# Reshaping a nanobody against a DUF4936 family protein

A cysteine on a β-strand, flanked by an arginine and a glutamate, marked the site on this target, a DUF4936 family protein from Zetaproteobacteria. A helix and a connecting loop completed the surface. All structures and outcomes described here were computed, and none was measured in an experiment.

Target sequence: MPDAFVWYHASEELEPALLAWMDVVETEAGVRGKLYVRKENEKVTFMECYSDVSSPTILRIEQLAAANTLFTSLTRRCESFIRLDNHAPRYDQ

Starting nanobody: QLQLVESGGGLVQAGGSMRLSCAASRNIDNYYMGWHRQAPGKQRELVAKILGDATNYADSVKGRFTISRDNTKNTVYLQMNSLKVEDTAVYYCAARSVGTSDEYWGQGTQVTVSS

Residues were numbered sequentially along each chain, not by an antibody scheme. In the starting model, the binder's CDR3 loop ran along the cysteine, C78, and paired with the target strand through backbone hydrogen bonds. Binder E103 formed a salt bridge with target R77. CDR2 lay against the helix and loop, while Y32 of CDR1 met target E62. Each trial altered the current lead, meaning the best design up to that point.

## Trial 1: T100G+S101T

T100G+S101T left the modelled interface about level, and the starting design stayed the current lead. Binder G100 kept the backbone hydrogen bond to target C78, a bond that needs no side chain. Binder S101 had rested against target R77 and bonded to the C78 backbone, whereas T101 leaned on target E79. Binder K49 also gained a hydrogen bond to the backbone of target L74.

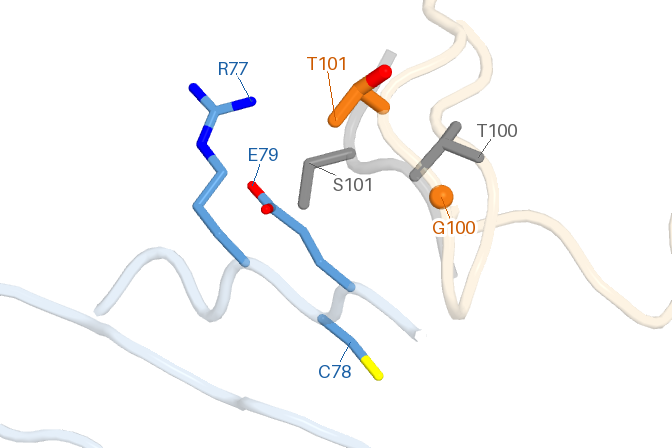
S101T and T100G near target R77, C78 and E79, with old side chains in gray, new ones in orange and target residues in blue. Only one of the repeated predictions is pictured each time, with dashes for its possible hydrogen bonds; some don't hold up in repeat predictions, and the text doesn't count them.

## Trial 2: L51Y+N56S

With L51Y+N56S, the modelled interface deteriorated. Binder L51 had lain across L59, E62, Q63 and A66 of the target helix. Tyrosine kept all but L59, which binder N30 now touched. The shorter S56 lost asparagine's hydrogen bond to target T72 and only grazed that residue. Either swap could have been responsible.

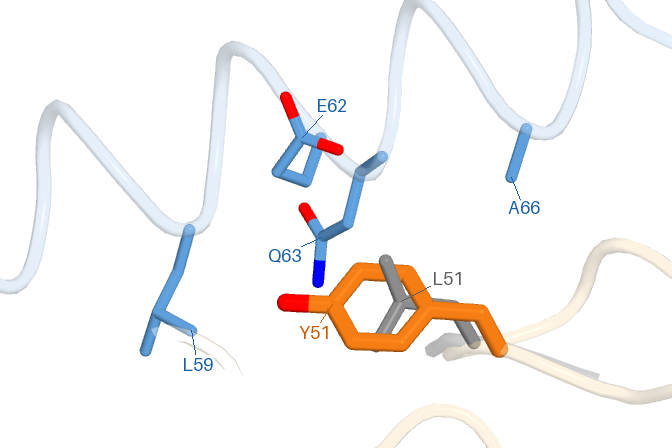
L51Y against target L59, E62, Q63 and A66.

## Trial 3: A54F+S101E

The calculation strongly disfavored A54F+S101E. Binder A54 had sat against target A66 and A67, and binder S101 against target R77. The variant could not be placed reliably, so its contacts were unknown. A phenyl ring may have been too large for the space a methyl group had filled, although the glutamate could also have contributed.

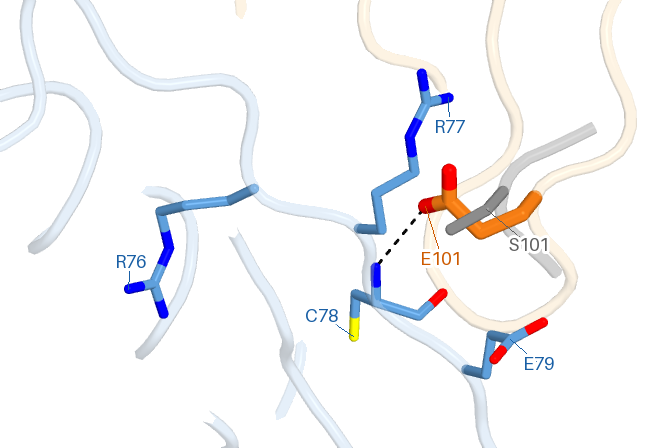
S101E beside target R76, R77, C78 and E79.

## Trial 4: R96Q+S97W+S101E

R96Q+S97W+S101E made the modelled interface deteriorate sharply. Binder R96 had hydrogen-bonded to the backbone of target R76, while binder S97 had skimmed target C78 and S101 had bonded to its backbone. No dependable arrangement emerged. Shortening the arginine while enlarging both serines plausibly disturbed the fit of CDR3 along the strand.

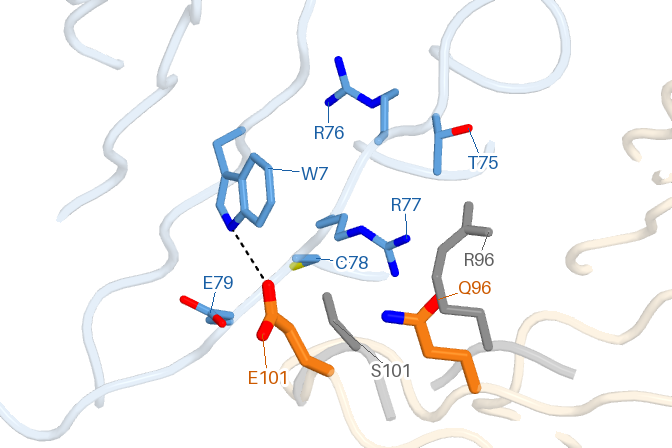
S101E and R96Q with target W7 and the stretch from T75 to E79.

## Trial 5: L51W+A54V+S101V

L51W+A54V+S101V was heavily disfavored, and the binder's position became uncertain. Binder L51 and A54 had already been in contact with the target helix, so larger side chains may have crowded it. Valine at binder position 101 also lacked a hydroxyl to offer the backbone of target C78.

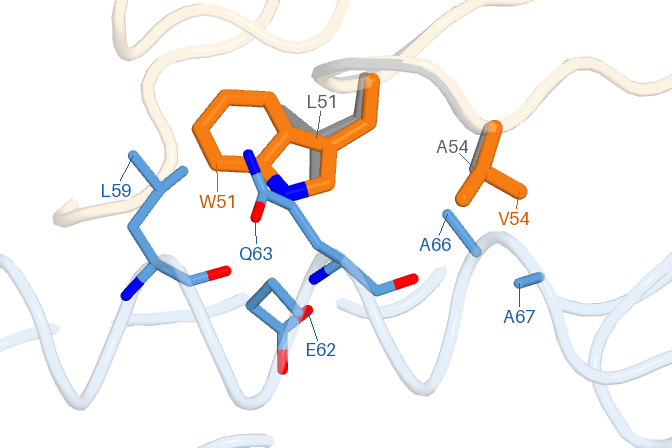
L51W and A54V, overlaid on the earlier pose, near target L59, E62, Q63, A66 and A67.

## Trial 6: S97Y+S101W+E103D

A steep deterioration of the modelled interface followed S97Y+S101W+E103D. Aspartate kept the charge of binder E103 but offered less reach toward its salt-bridge partner, target R77. Large aromatic rings meanwhile replaced the small serines near target C78. Without a trustworthy structure, lost reach and crowding both remained conjectures.

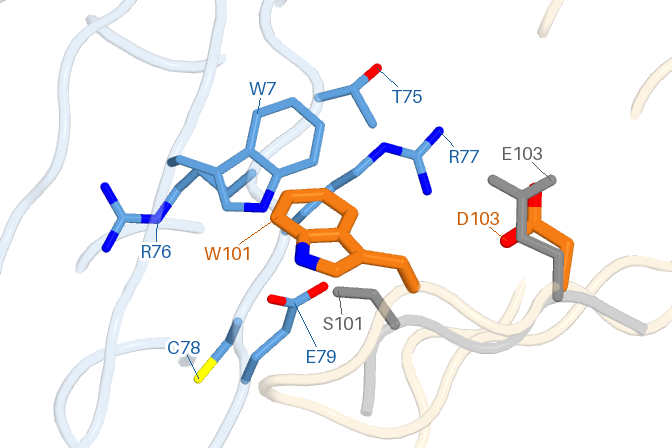
S101W and E103D, overlaid on the earlier pose, with target W7 and T75 through E79.

## Trial 7: A54G+T55S+N56A

With A54G+T55S+N56A, the modelled interface improved, and the variant became the current lead. Binder G54 touched target A66 and A67 more lightly than alanine had, and binder S55 began to brush A66. Binder A56 gave up the hydrogen bond to target T72 but still rested against it, while binder K49 gained a bond to the backbone of target L74.

Smaller side chains may have let CDR2 settle more comfortably. The K49 bond was not a sufficient explanation, since it had also appeared in trial 1 without a net gain.

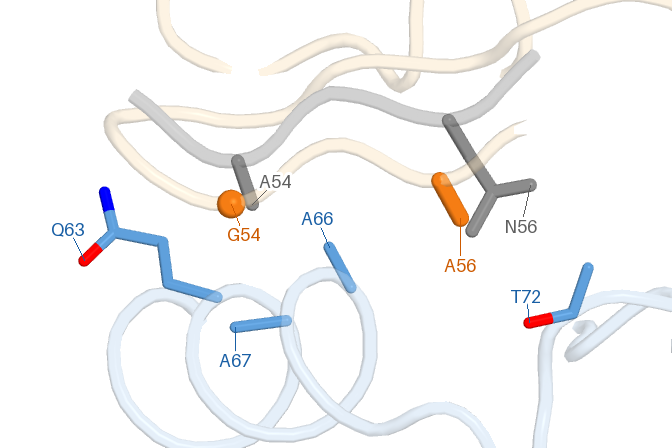
A54G and N56A facing target Q63, A66, A67 and T72.

## Trial 8: D53E+T100S

The calculation favored D53E+T100S, and both swaps were carried forward. Neither acid at binder position 53 had a lasting target contact, and S100 kept threonine's backbone bond to target C78. Elsewhere, binder V98 came to rest against target L59, while binder S101 loosened from target E79. The new hydrophobic contact may have helped, but the swapped residues' own contacts did not explain the gain.

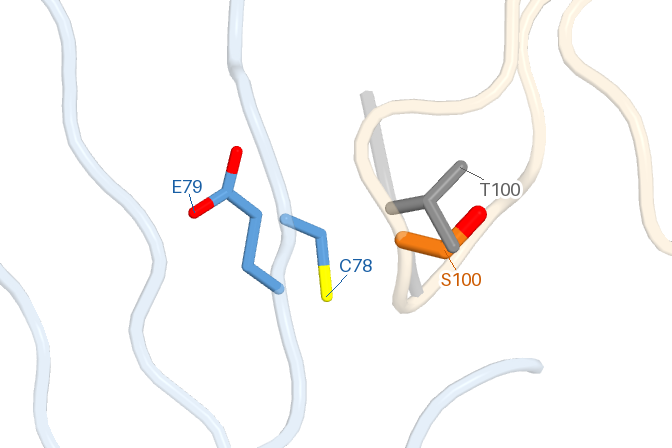
T100S next to target C78 and E79.

## Trial 9: Y57T+S97E

Y57T+S97E was neither favored nor disfavored, so the current lead stood. Binder position 57 had no persistent target contact before or after, and E97 grazed target C78 just as serine had. Both positions seemed peripheral enough to accept quite different chemistry.

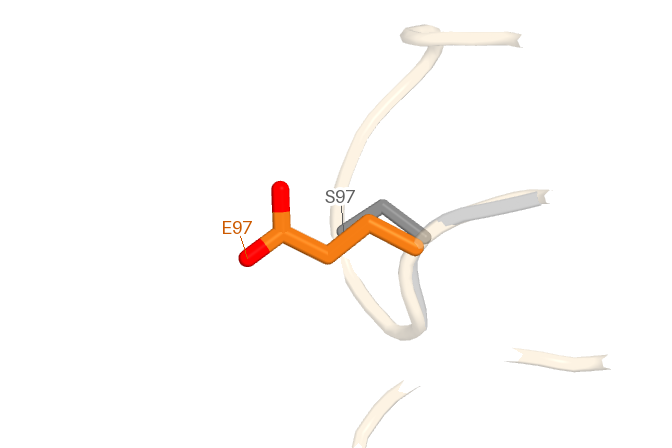
S97E, with no target residue near enough to be drawn.

## Trial 10: L51R+S101E

The modelled interface deteriorated greatly with L51R+S101E, which yielded no reliable placement. Binder L51 had covered target E62, Q63 and A66, and binder S101 had lightly touched target E79. Arginine might seem a natural partner for E62, but it replaced a compact nonpolar surface with a long, charged one. The new glutamate may also have been repelled by E79.

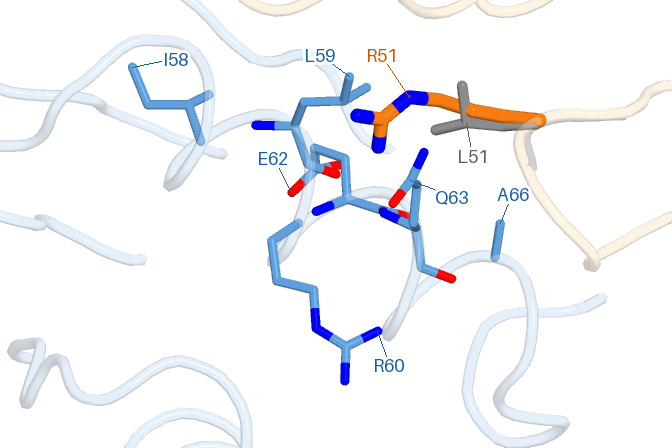
L51R, overlaid on the earlier pose, near target residues including L59, E62, Q63 and A66.

## Trial 11: Y57T+S101G

Y57T+S101G improved the modelled interface, and both swaps entered the current lead. Binder position 57 still made no stable contact, and G101 brushed target C78 where serine had brushed E79. Binder V98 lost its contact with target L59, and binder S100 lost its backbone bond to C78, so the contacts did not account for the gain.

Glycine may have relaxed the loop, since it allows backbone angles that strain other residues. However, Y57T had been paired with another swap in trial 9 too, so neither change was isolated.

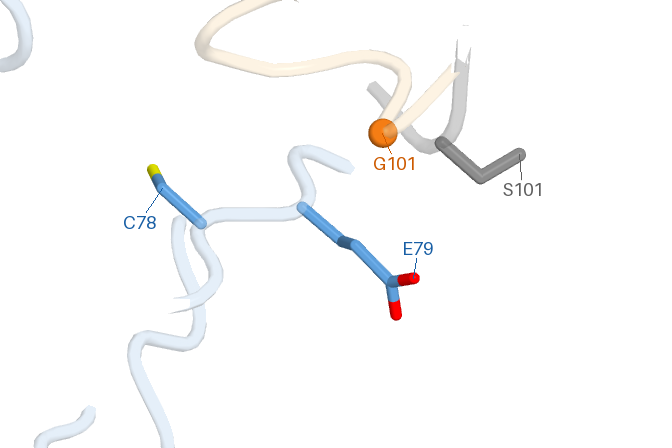
S101G alongside target C78 and E79.

## Trial 12: Y32D+G99H

Y32D+G99H was strongly disfavored by the calculation. Binder Y32 had both leaned on target E62 and hydrogen-bonded to it, and binder G99 had paired with the backbone of target C78 and S80. The new contacts could not be established. Aspartate probably set like charges face to face, and histidine may have obstructed the close approach of the backbones.

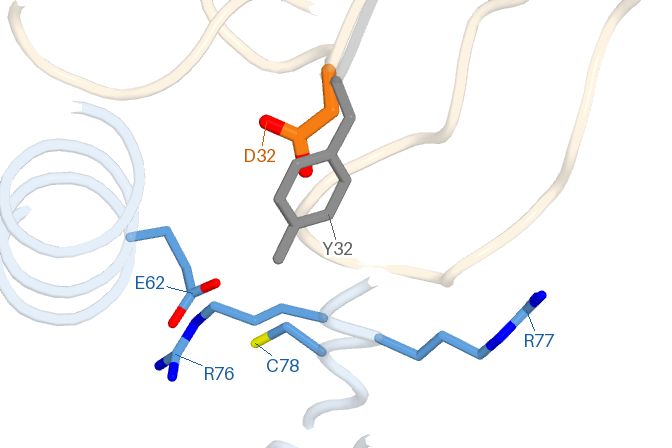
Y32D, overlaid on the earlier pose, with target E62, R76, R77 and C78.

## Trial 13: G52E+R96Y

After G52E+R96Y, the modelled interface deteriorated severely and its geometry was unclear. Binder G52 had just reached target Q63, where a glutamate may not have fitted. Tyrosine removed the positive charge that binder R96 had held near target R77, but it may have been unable to reproduce the bond to the backbone of target R76.

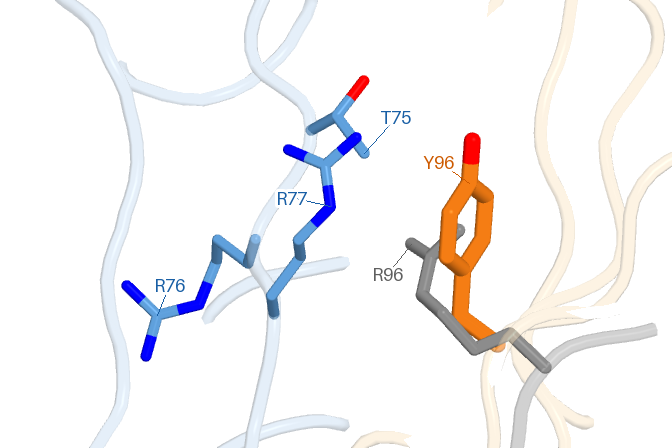
R96Y near target T75, R76 and R77.

## Trial 14: L51K+G54Y

The calculation disfavored L51K+G54Y by a wide margin and found no convincing arrangement. Lysine brought a charge to where binder L51 had lain on target E62, Q63 and A66. Tyrosine added a ring where binder G54 had skimmed target A66 and A67. As in trials 3 and 5, limited room along the helix was a plausible cause.

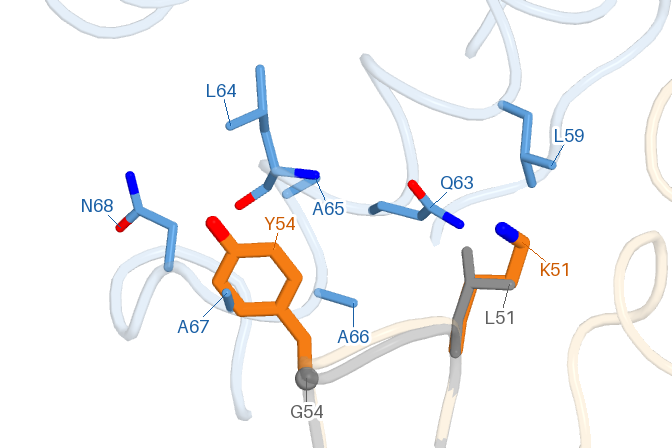
L51K and G54Y, overlaid on the earlier pose, with target L59 and Q63 through N68.

## Trial 15: A56N+T57Y+R96W

A56N+T57Y+R96W caused a large deterioration in the modelled interface. The restored binder N56 rested on target T72, as alanine had, without recovering its original hydrogen bond, and the restored Y57 made faint contact there. Binder W96 lost arginine's bond to the backbone of target R76 and only grazed target R77. That loss was a reasonable suspect, though the reversions also undid parts of earlier favored trials.

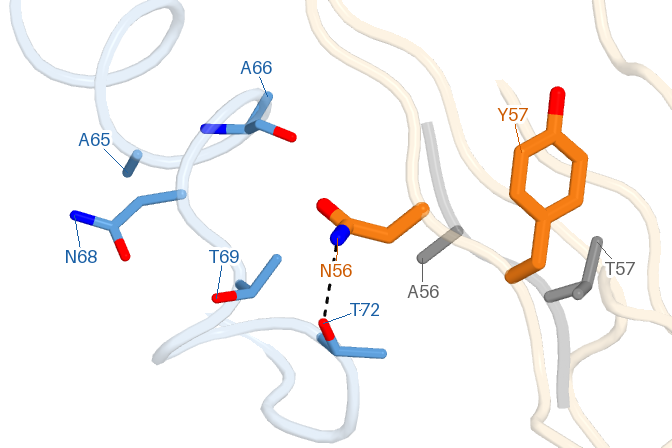
A56N and T57Y near target A65, A66, N68, T69 and T72.

## Trial 16: Y32R+S55D+G99D

Y32R+S55D+G99D was sharply disfavored, leaving no credible model of the complex. Binder S55 had only brushed target A66, but the other swaps struck the binder's hydrogen-bonding partners for target E62, C78 and S80. Any attraction between R32 and E62 was evidently insufficient, perhaps because the tyrosine ring was gone or because D99 hindered backbone pairing.

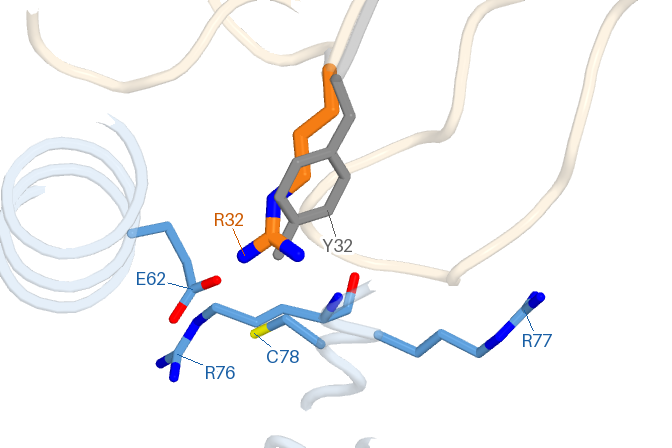
Y32R, overlaid on the earlier pose, beside target E62, R76, R77 and C78.

## Trial 17: Y32R+L51A

With Y32R+L51A, the modelled interface deteriorated drastically, and the binder could not be positioned with confidence. Binder Y32 and L51 had both rested on target E62, with the leucine extending to Q63 and A66. Because binder G99 was unchanged, the result suggested that an intact CDR3 could not make up for losing these helix contacts.

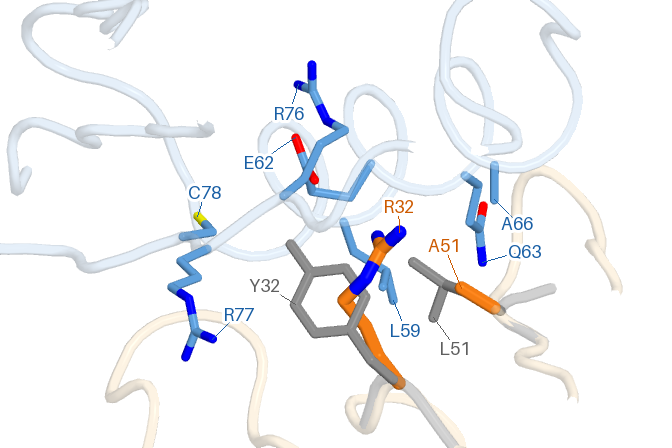
Y32R and L51A, overlaid on the earlier pose, with target L59, E62, Q63, A66 and R76 through C78.

## Trial 18: S97L+G99L+G101S

The calculation heavily disfavored S97L+G99L+G101S. Binder L99 pressed against the target's S55, I58, C78 and E79, but glycine's backbone bonds to target C78 and S80 were gone. Binder positions 97 and 101 lost their light touch on C78, and binder V98 no longer lay against it. New side-chain contact seemed a poor substitute for backbone pairing.

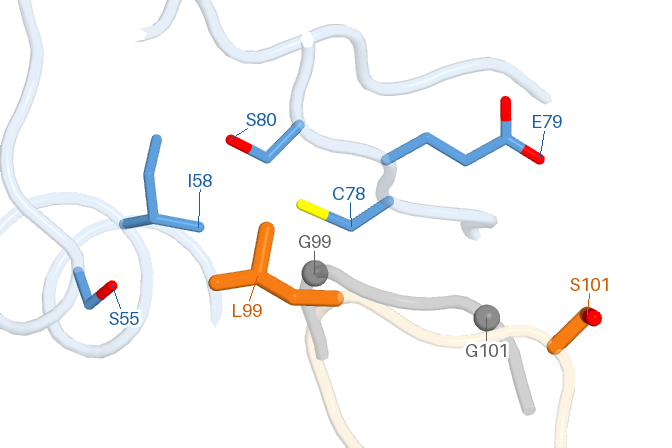
G99L and G101S near target S55, I58, C78, E79 and S80.

## Trial 19: K49V+G54S+G99L

K49V+G54S+G99L made the modelled interface deteriorate steeply, with no dependable structure to inspect. In the current lead, binder K49 had hydrogen-bonded to the backbone of target F71, T72 and L74, which a valine side chain could not do. G99L again threatened the strand pairing, and G54S added a side chain near target A66 and A67. Their effects could not be separated.

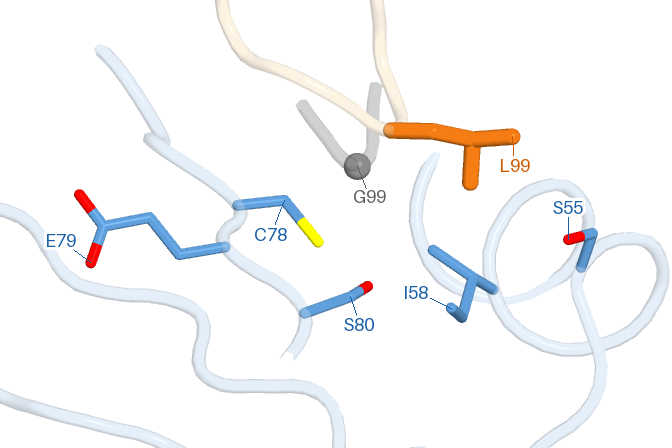
G99L with target S55, I58, C78, E79 and S80.

## The final design

The best design came from trial 11 and carried D53E+A54G+T55S+N56A+Y57T+T100S+S101G. The calculation strongly favored it over the start, although its interface was predicted with only moderate confidence.

Final sequence: QLQLVESGGGLVQAGGSMRLSCAASRNIDNYYMGWHRQAPGKQRELVAKILGEGSATADSVKGRFTISRDNTKNTVYLQMNSLKVEDTAVYYCAARSVGSGDEYWGQGTQVTVSS

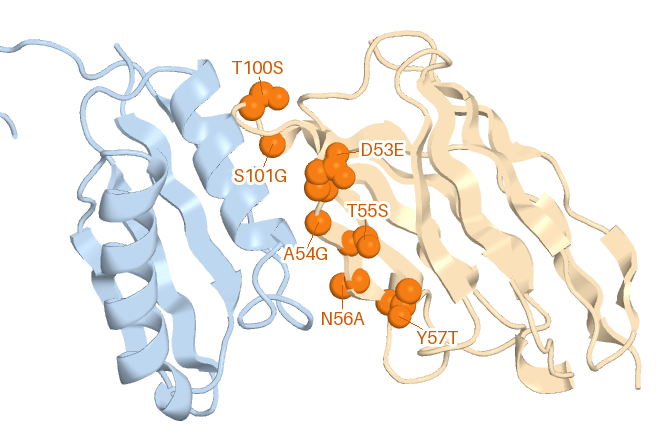
The final complex, with the target in pale blue, the binder in pale orange and side chains that differ from the start as orange spheres.

## What this target wanted from a binder

Every trial combined swaps, so preferences at single positions remained inferences. Along the target strand, the predictions favored glycine at binder position 99, pairing with the backbone of target C78 and S80, and a nonpolar V98 against the cysteine. Binder E103 supplied an acid long enough to reach target R77. Binder R96 and K49 offered long hydrogen-bond donors to the backbone of the target loop.

On the helix, the predictions favored binder Y32, with its ring and hydroxyl at target E62, and a medium-sized aliphatic L51 across target E62, Q63 and A66. Around these anchors they favored small residues at binder positions 54 to 57, 100 and 101, with A56 resting on target T72.

The predictions disfavored combinations that put bulk at binder position 54 or 101, gave position 99 a side chain, placed a charge at 32 or 51, or replaced R96. Overall, they favored leaving the anchors intact and trimming the side chains around them.